# Mutating a minibinder against RuvA

The target is the Holliday junction branch migration complex subunit RuvA from a Candidatus Magasanikbacteria bacterium.

Target sequence: MIAFLEGKIIALTSKNLVLLTPGGIGYEINTPKTQLEHYSINQSVQVFTYLKVSEKSMELFGFATQKQKDFFCLLLSVKSVGPKSAMHILGLGPIEDTRDAIARKDAAHLCAVQGMGKKTAERLVVELHTKIDTISCKEPMSETQESVFYETVDGLVALGYSKQEATTCVKTIFSVEETTATLLKKALQLMQR

Starting binder: QSDRDLIRMIRYYGFSLRMVRERMRARREAGLEEKDPERTEFLRELERELMARQQEALRRFLQ

Predicted structure:
Amino acid sequence: MIAFLEGKIIALTSKNLVLLTPGGIGYEINTPKTQLEHYSINQSVQVFTYLKVSEKSMELFGFATQKQKDFFCLLLSVKSVGPKSAMHILGLGPIEDTRDAIARKDAAHLCAVQGMGKKTAERLVVELHTKIDTISCKEPMSETQESVFYETVDGLVALGYSKQEATTCVKTIFSVEETTATLLKKALQLMQR
Amino acid sequence: QSDRDLIRMIRYYGFSLRMVRERMRARREAGLEEKDPERTEFLRELERELMARQQEALRRFLQ
Repeated sequence: MIAFLEGKIIALTSKNLVLLTPGGIGYEINTPKTQLEHYSINQSVQVFTYLKVSEKSMELFGFATQKQKDFFCLLLSVKSVGPKSAMHILGLGPIEDTRDAIARKDAAHLCAVQGMGKKTAERLVVELHTKIDTISCKEPMSETQESVFYETVDGLVALGYSKQEATTCVKTIFSVEETTATLLKKALQLMQR
Repeated sequence: QSDRDLIRMIRYYGFSLRMVRERMRARREAGLEEKDPERTEFLRELERELMARQQEALRRFLQ
């Protein structure tokens, strides 16, 4: 079916984007909210897609990575989970956090932390925990300078520092040759003083 | 565990803690804390557990 599209974003809403392909066709693609926040009009992007066809509609669902699409398809394998529910679940938090909670059979985490319905969380755990690799859900790490900076700031914020404090500290010590791990250790030494 | 895994755990527990604290705040503002004491206690226990897990991950990361 339609599995991948490349083109230019010509429209954005809170739930979807319109992607104009070189062939002149505009595709309306339902996309996770967290992904939409990073897109701009006229941006050229590659989108991994899943086509849902019913008697009354054809809907495209789009993801920035194959990993996101694969997890979406895995969620769809659960009886009570349709495409809208799966898209919502992808938007609740990082895929790794959701996978880890499922692997641990921690429905309480899915409910209380991510805001998932109790029945859905329990069904995800029951149906998916044997299909989820607890440690080997690996994407190759893309360590751009921008990604190291943001990951370090996010790590400090996760530990309770304000975004402003974390950003100021990381800007002061940031170096192009540092990893997130080394930079975070340096930042913590400075901020714990 | 690798430094990468420990950083993921720290970020995961931090995200989880923010969500629990936001829900506790929303329940307080809506006057629900005394109306459902079992859920109030559950959220407090969950916050405590997440804090402990995050601090353990941080301790391992700094060693």

All structures and binding effects here are computed predictions, not measurements.

## Trial 1: Arg18Thr

Binder Arg18, in helix 1, grazes target Val157 and Ala158. Does threonine compromise binding relative to the template, the best design so far?

Result: No, predicted binding is about equal, and the template stays. The pose shifts and Thr18 finds no steady partner, suggesting that arginine contributes little.

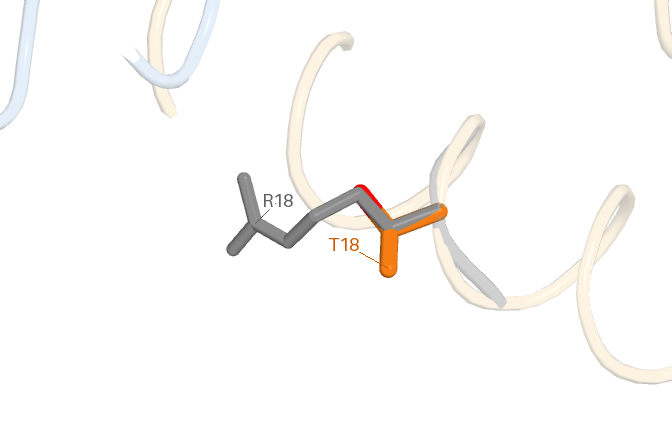
Arg18Thr, with the old binder overlaid on the new pose (old side chain gray, new orange; target residues, blue in close-ups, are too distant to draw). Each close-up shows one of several predicted models, with close polar atoms joined by dashes; the description keeps to bonds found in a majority of the models.

## Trial 2: Phe42Trp

Binder Phe42, in helix 2, rests against target Ala108 and Ala112. Would skipping this mutation mean missing a better binder?

Result: Yes, it is predicted to bind better and joins the template. The larger ring keeps both alanines, perhaps covering them more fully. The pose shifts, and binder Tyr12, Phe15 and Arg53 reach target Asp100, Asp97 and Asp106, respectively.

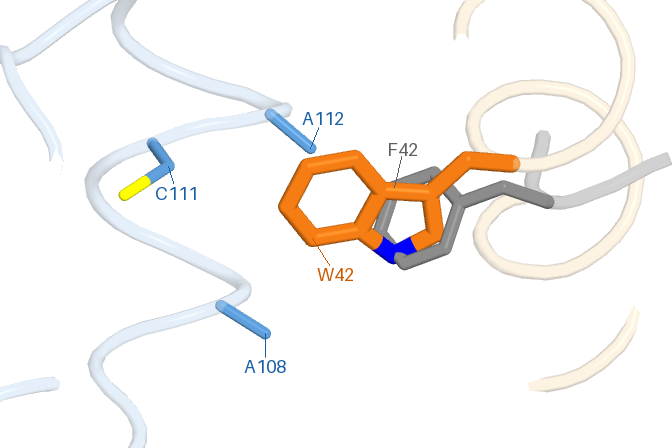
Phe42Trp with target Ala108, Cys111 and Ala112.

## Trial 3: Arg11Glu

Binder Arg11, in helix 1, forms a salt bridge with target Asp154. Should we worry about reversing its charge?

Result: Yes, predicted binding is far worse, with no reliable placement on the target. Glutamate probably turns attraction into repulsion.

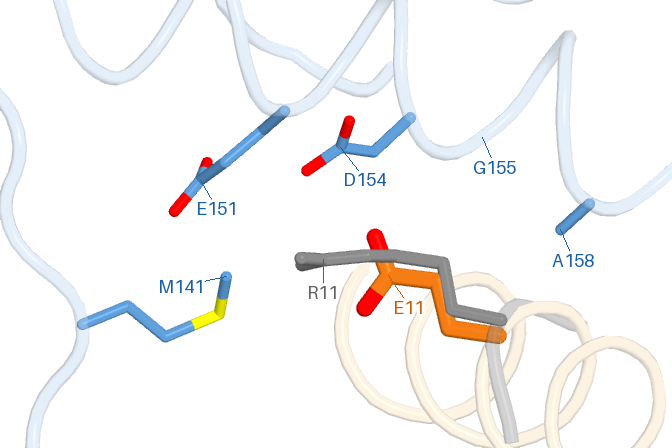
Arg11Glu, overlaid on the earlier pose, near target Glu151 and Asp154.

## Trial 4: Arg11Tyr + Leu50Ile + Arg53Tyr

Binder Arg11 pairs with target Asp154. In helix 2, Leu50 brushes target Val113, and Arg53 bridges to target Asp106 near the like-charged Arg104. Do these mutations give RuvA a stronger partner?

Result: No, a weaker one is predicted. Tyr11 lies against Asp154, Ile50 grazes target His109, and Tyr53 has no lasting contact. The lost salt bridges are plausible causes, but no mutation is isolated.

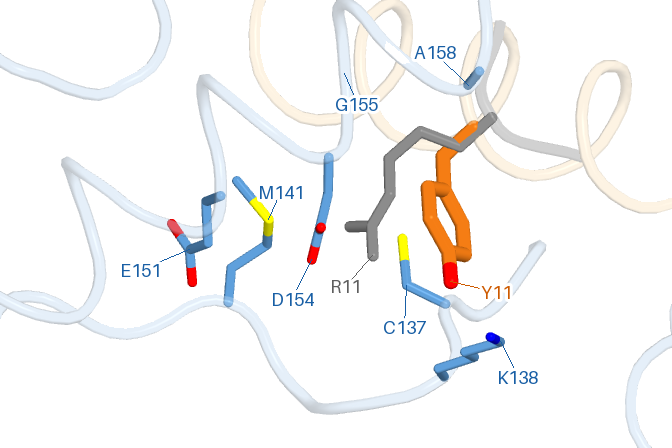
Arg11Tyr near target Glu151 and Asp154.

## Trial 5: Phe61Tyr

Binder Phe61, late in helix 2, sits against target Ala181, Leu184 and Lys185. How does tyrosine fare?

Result: It fares worse in the prediction. Tyr61 keeps those neighbours and adds hydrogen bonds to the target backbone, but binder Phe15, Val20 and Trp42 lose contacts. Accommodating the hydroxyl may disturb the fit elsewhere.

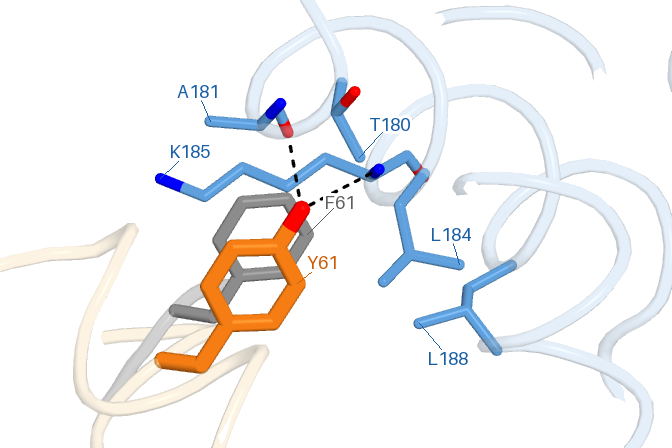
Phe61Tyr with target Ala181, Leu184 and Lys185.

## Trial 6: Arg11Phe + Arg53Phe + Phe61Leu

Binder Arg11 and Arg53 pair with target Asp154 and Asp106, while Phe61 covers the patch around target Leu184. Does this combination compromise binding?

Result: Yes, severely in the model, which finds no dependable pose. Losing the salt bridges and the ring at position 61 could each contribute.

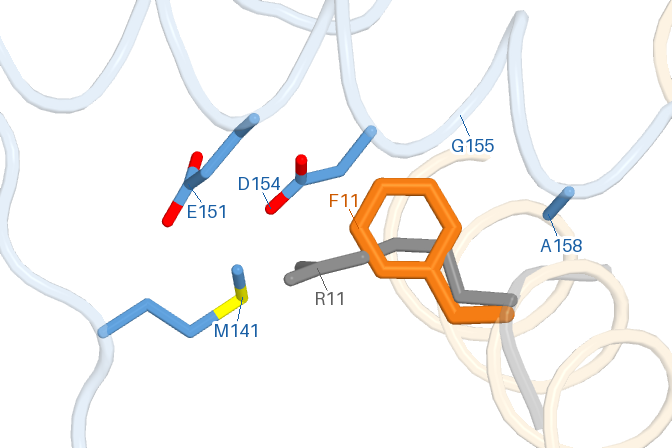
Arg11Phe, overlaid on the earlier pose, near target Glu151 and Asp154.

## Trial 7: Asp3Glu + Gln54Val

Binder Asp3, in helix 1, touches target Ala181 and pairs with Lys185. Binder Gln54, in helix 2, hydrogen-bonds to the backbone of target Ala158 and rests on Leu159. Would dropping this pair cost us a better binder?

Result: No, predicted binding declines. Glu3 preserves aspartate's contacts, whereas Val54 loses the hydrogen bond and only skims Leu159, making it the likelier cause.

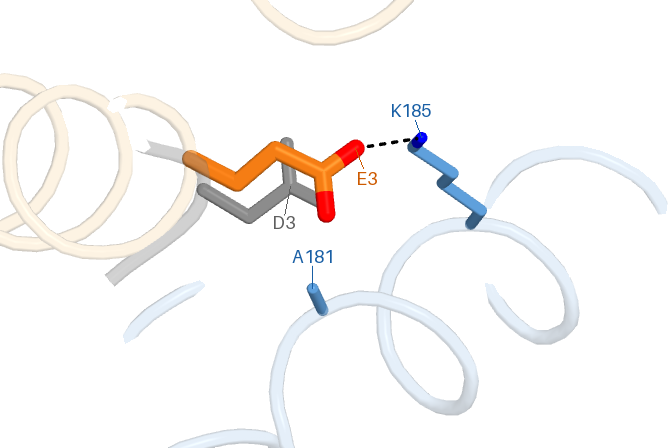
Asp3Glu with target Ala181 and Lys185.

## Trial 8: Phe15Tyr + Met19Ala + Glu45Arg

In binder helix 1, Phe15 meets target Pro94 and Asp97, and Met19 meets target Val113. Glu45, in helix 2, has no steady partner. Is there cause for concern?

Result: No, predicted binding is roughly unchanged, and the template stays. In a shifted pose, Tyr15 hydrogen-bonds to target Asp154, Ala19 just reaches Val113, and Arg45 remains free. Binder Arg53 loses its salt bridge, so gains and losses may cancel.

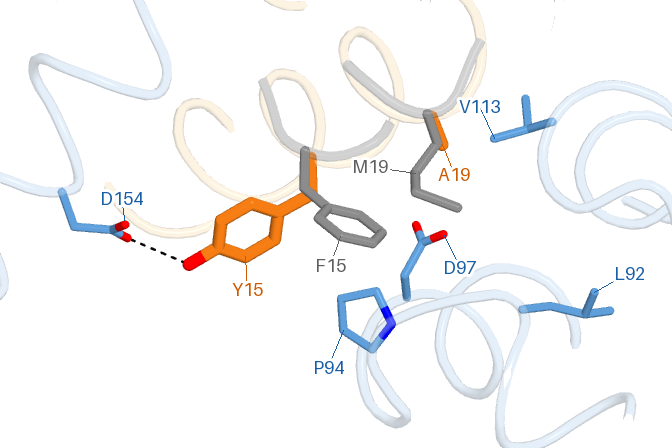
Phe15Tyr and Met19Ala with target Pro94, Asp97, Val113 and Asp154.

## Trial 9: Tyr12Gly

Binder Tyr12, in helix 1, leans on target Asp100. Does glycine make a stronger partner?

Result: Yes, a stronger one is predicted, and it becomes the template. Gly12 only grazes target Asp97 and His109, but binder Arg8 now pairs with Asp100, and binder Tyr13 hydrogen-bonds to target Arg104. Removing the ring may let these neighbours settle in.

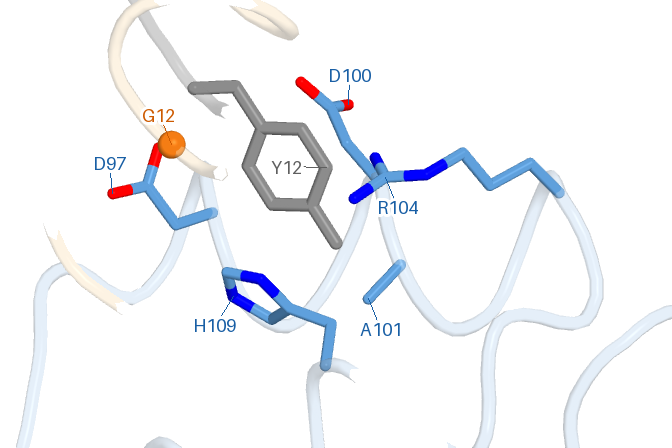
Tyr12Gly with target Asp97, Asp100, Arg104 and His109.

## Trial 10: Arg27Met + Arg53Lys

Binder Arg27, in helix 1, has no regular partner, while Arg53 bridges to target Asp106. How does this variant compare?

Result: It fares better in the model, and both mutations carry forward. Lys53 keeps the salt bridge and Met27 stays uninvolved. Binder Ser16 and Leu50 gain contact with target His109, and binder Arg23 with target Ala112. Neither mutation can be credited alone.

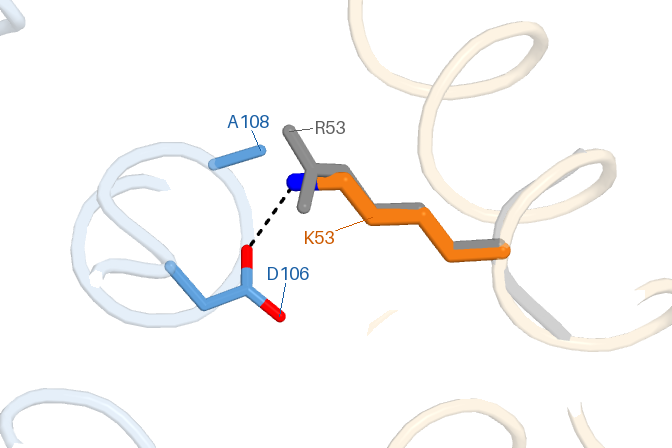
Arg53Lys with target Asp106 and Ala108.

## Trial 11: Asp5Arg + Met19Ala + Leu50Ala

In binder helix 1, Asp5 grazes target Lys138 and Met19 grazes target Ala112. Binder Leu50 lies against target Ala108 and His109. Do these mutations compromise binding?

Result: No, predicted binding improves, and all three enter the template. Arg5 pairs with target Asp133, Ala19 nestles against target Ala112 and Val113, and Ala50 just reaches Ala108. The new charge pair or a closer fit may help, though Met19Ala also appeared in a neutral combination.

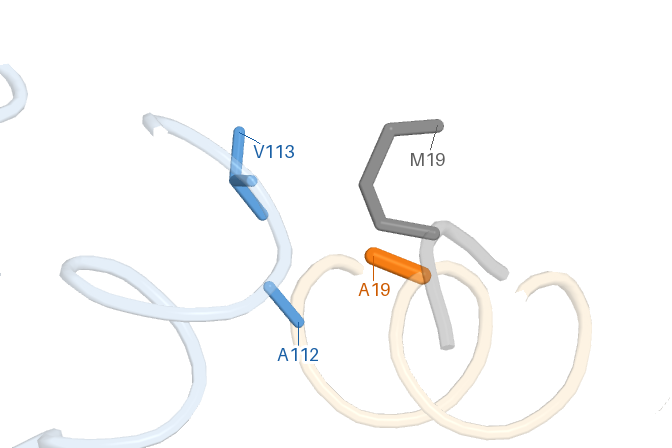
Met19Ala with target Ala112 and Val113.

## Trial 12: Arg39Glu

Binder Arg39, in helix 2, makes no consistent target contact. Would passing over glutamate mean missing a better binder?

Result: Yes, it is predicted to bind better and is kept. Glu39 has no steady partner either, so its own contacts do not explain the gain. Elsewhere, binder Phe15 reaches target Ala112, and binder Ala19 and Val20 reach target Cys111.

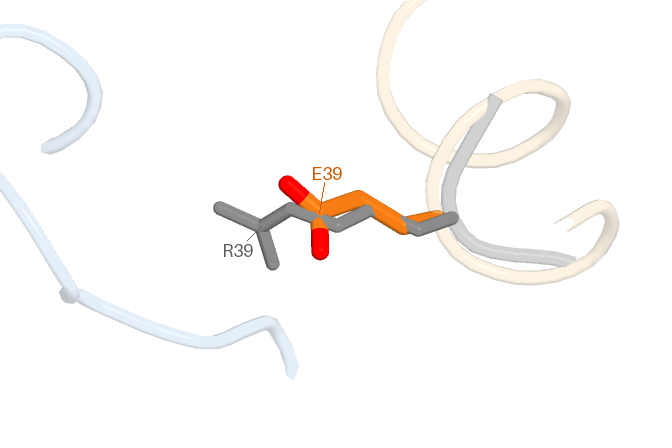
Arg39Glu, with the old binder overlaid on the new pose and no target residue near enough to draw.

## Trial 13: Phe15His + Val20Ile + Leu46Phe

Binder Phe15 touches target His109 and Ala112, and binder Val20 touches target Ala108 and Cys111. Leu46, in helix 2, covers target Ala107 and Ala108. Should these mutations worry us?

Result: Yes, predicted binding falls sharply. His15 retains only glancing contacts and Ile20 loses Cys111, although Phe46 extends to target Cys111 and Lys118. The larger side chains may crowd this patch, but individual effects are unresolved.

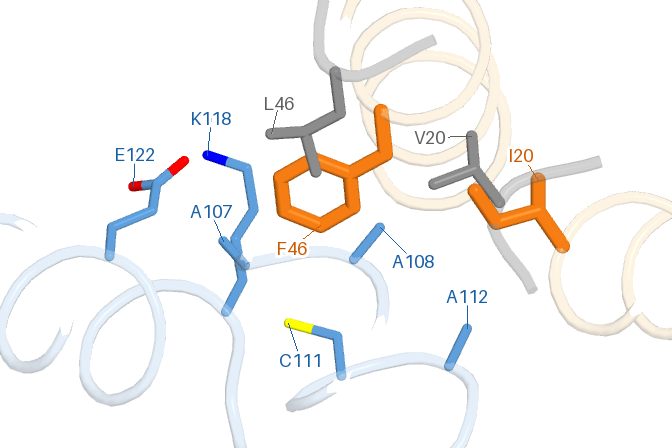
Leu46Phe and Val20Ile with target Ala107, Ala108, Cys111 and Lys118.

## Trial 14: Arg23Val

Binder Arg23, in helix 1, lies along target Cys111 and hydrogen-bonds to the backbone of target Met116. Does valine offer RuvA a stronger partner?

Result: No, a much weaker one is predicted, with no trustworthy pose. Valine is short and has no side-chain donor, so it presumably cannot anchor the target loop.

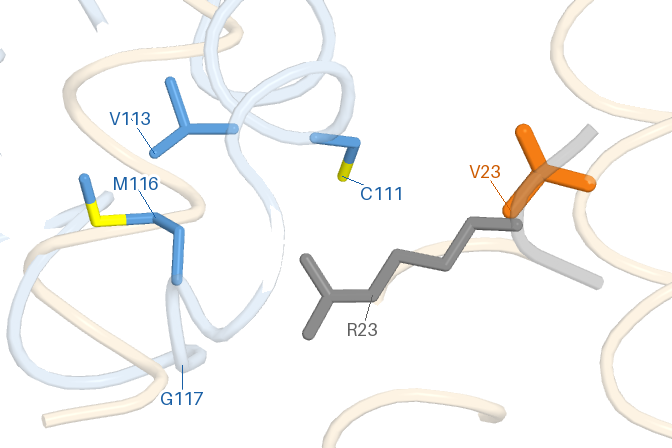
Arg23Val, overlaid on the earlier pose, near target Cys111 and Met116.

## Trial 15: Arg8Trp

Binder Arg8, in helix 1, forms a salt bridge with target Asp100. How does tryptophan fare?

Result: It fares worse in the model. Trp8 lies against target Asp100 and Arg104, but that packing apparently cannot replace the charge pair. Binder Ser16 also loses its hydrogen bond to the backbone of target His109.

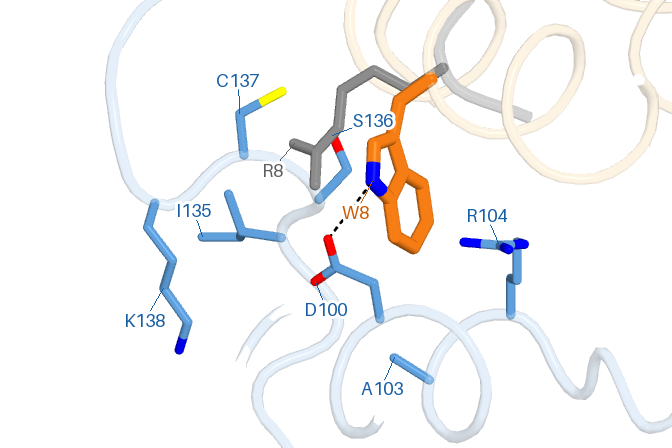
Arg8Trp with target Asp100 and Arg104.

## Trial 16: Leu43Phe

Binder Leu43, in helix 2, brushes target Cys111. Does phenylalanine compromise binding?

Result: Yes, predicted binding weakens. Phe43 reaches target Ala112, while binder Phe15 loses that residue and binder Arg11 loses packing against target Glu151 and Asp154. The ring may nudge helix 1 out of place.

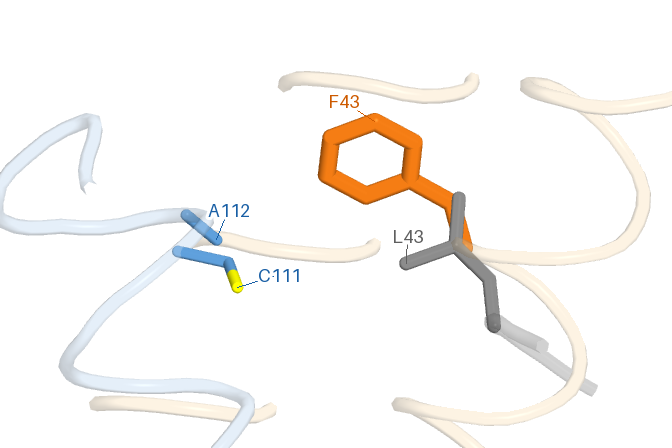
Leu43Phe with target Cys111 and Ala112.

## Trial 17: Leu46Ile

Binder Leu46 covers target Ala107 and Ala108. Would omitting isoleucine mean missing a better binder?

Result: No, predicted binding drops. Ile46 keeps Ala108 but loses Ala107, suggesting that leucine's shape suits this surface better.

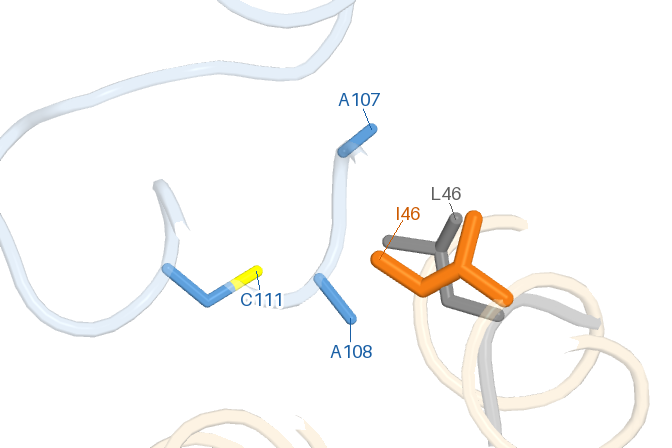
Leu46Ile with target Ala107, Ala108 and Cys111.

## What RuvA wants from a binder

The best design, from trial 12, carries Asp5Arg + Tyr12Gly + Met19Ala + Arg27Met + Arg39Glu + Phe42Trp + Leu50Ala + Arg53Lys. It is predicted to bind far better than the starting binder, with a confidently modelled interface.

Final binder: QSDRRLIRMIRGYGFSLRAVRERMRAMREAGLEEKDPEETEWLRELEREAMAKQQEALRRFLQ

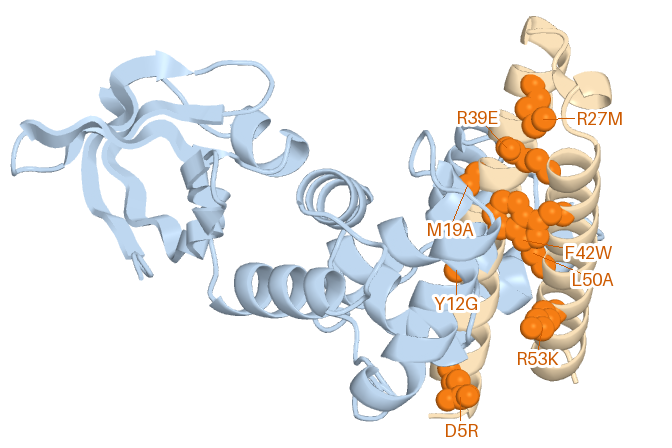
The final complex, target pale blue and binder pale orange, with side chains that differ from the start as orange spheres.

The predictions favor arginine at binder positions 8 and 11, facing target Asp100 and Asp154, and at 23, reaching the backbone of target Met116. Around target Ala107 to Ala112, they favor a close nonpolar fit from binder Phe15, Ala19, Val20, Trp42 and Leu46, with glycine preferred to tyrosine at 12.

Further along the target, the favored design keeps binder Asp3 paired with target Lys185, Gln54 hydrogen-bonded to the backbone of target Ala158, and Phe61 against target Leu184. Binder Ile7, Ile10 and Leu58 also pack here but were never varied.

The predictions argue against reversing the charge at binder position 11, trading salt bridges for aromatic rings, or using valine at 23, phenylalanine at 43, isoleucine at 46 or tyrosine at 61. An added local contact can come with a poorer overall fit.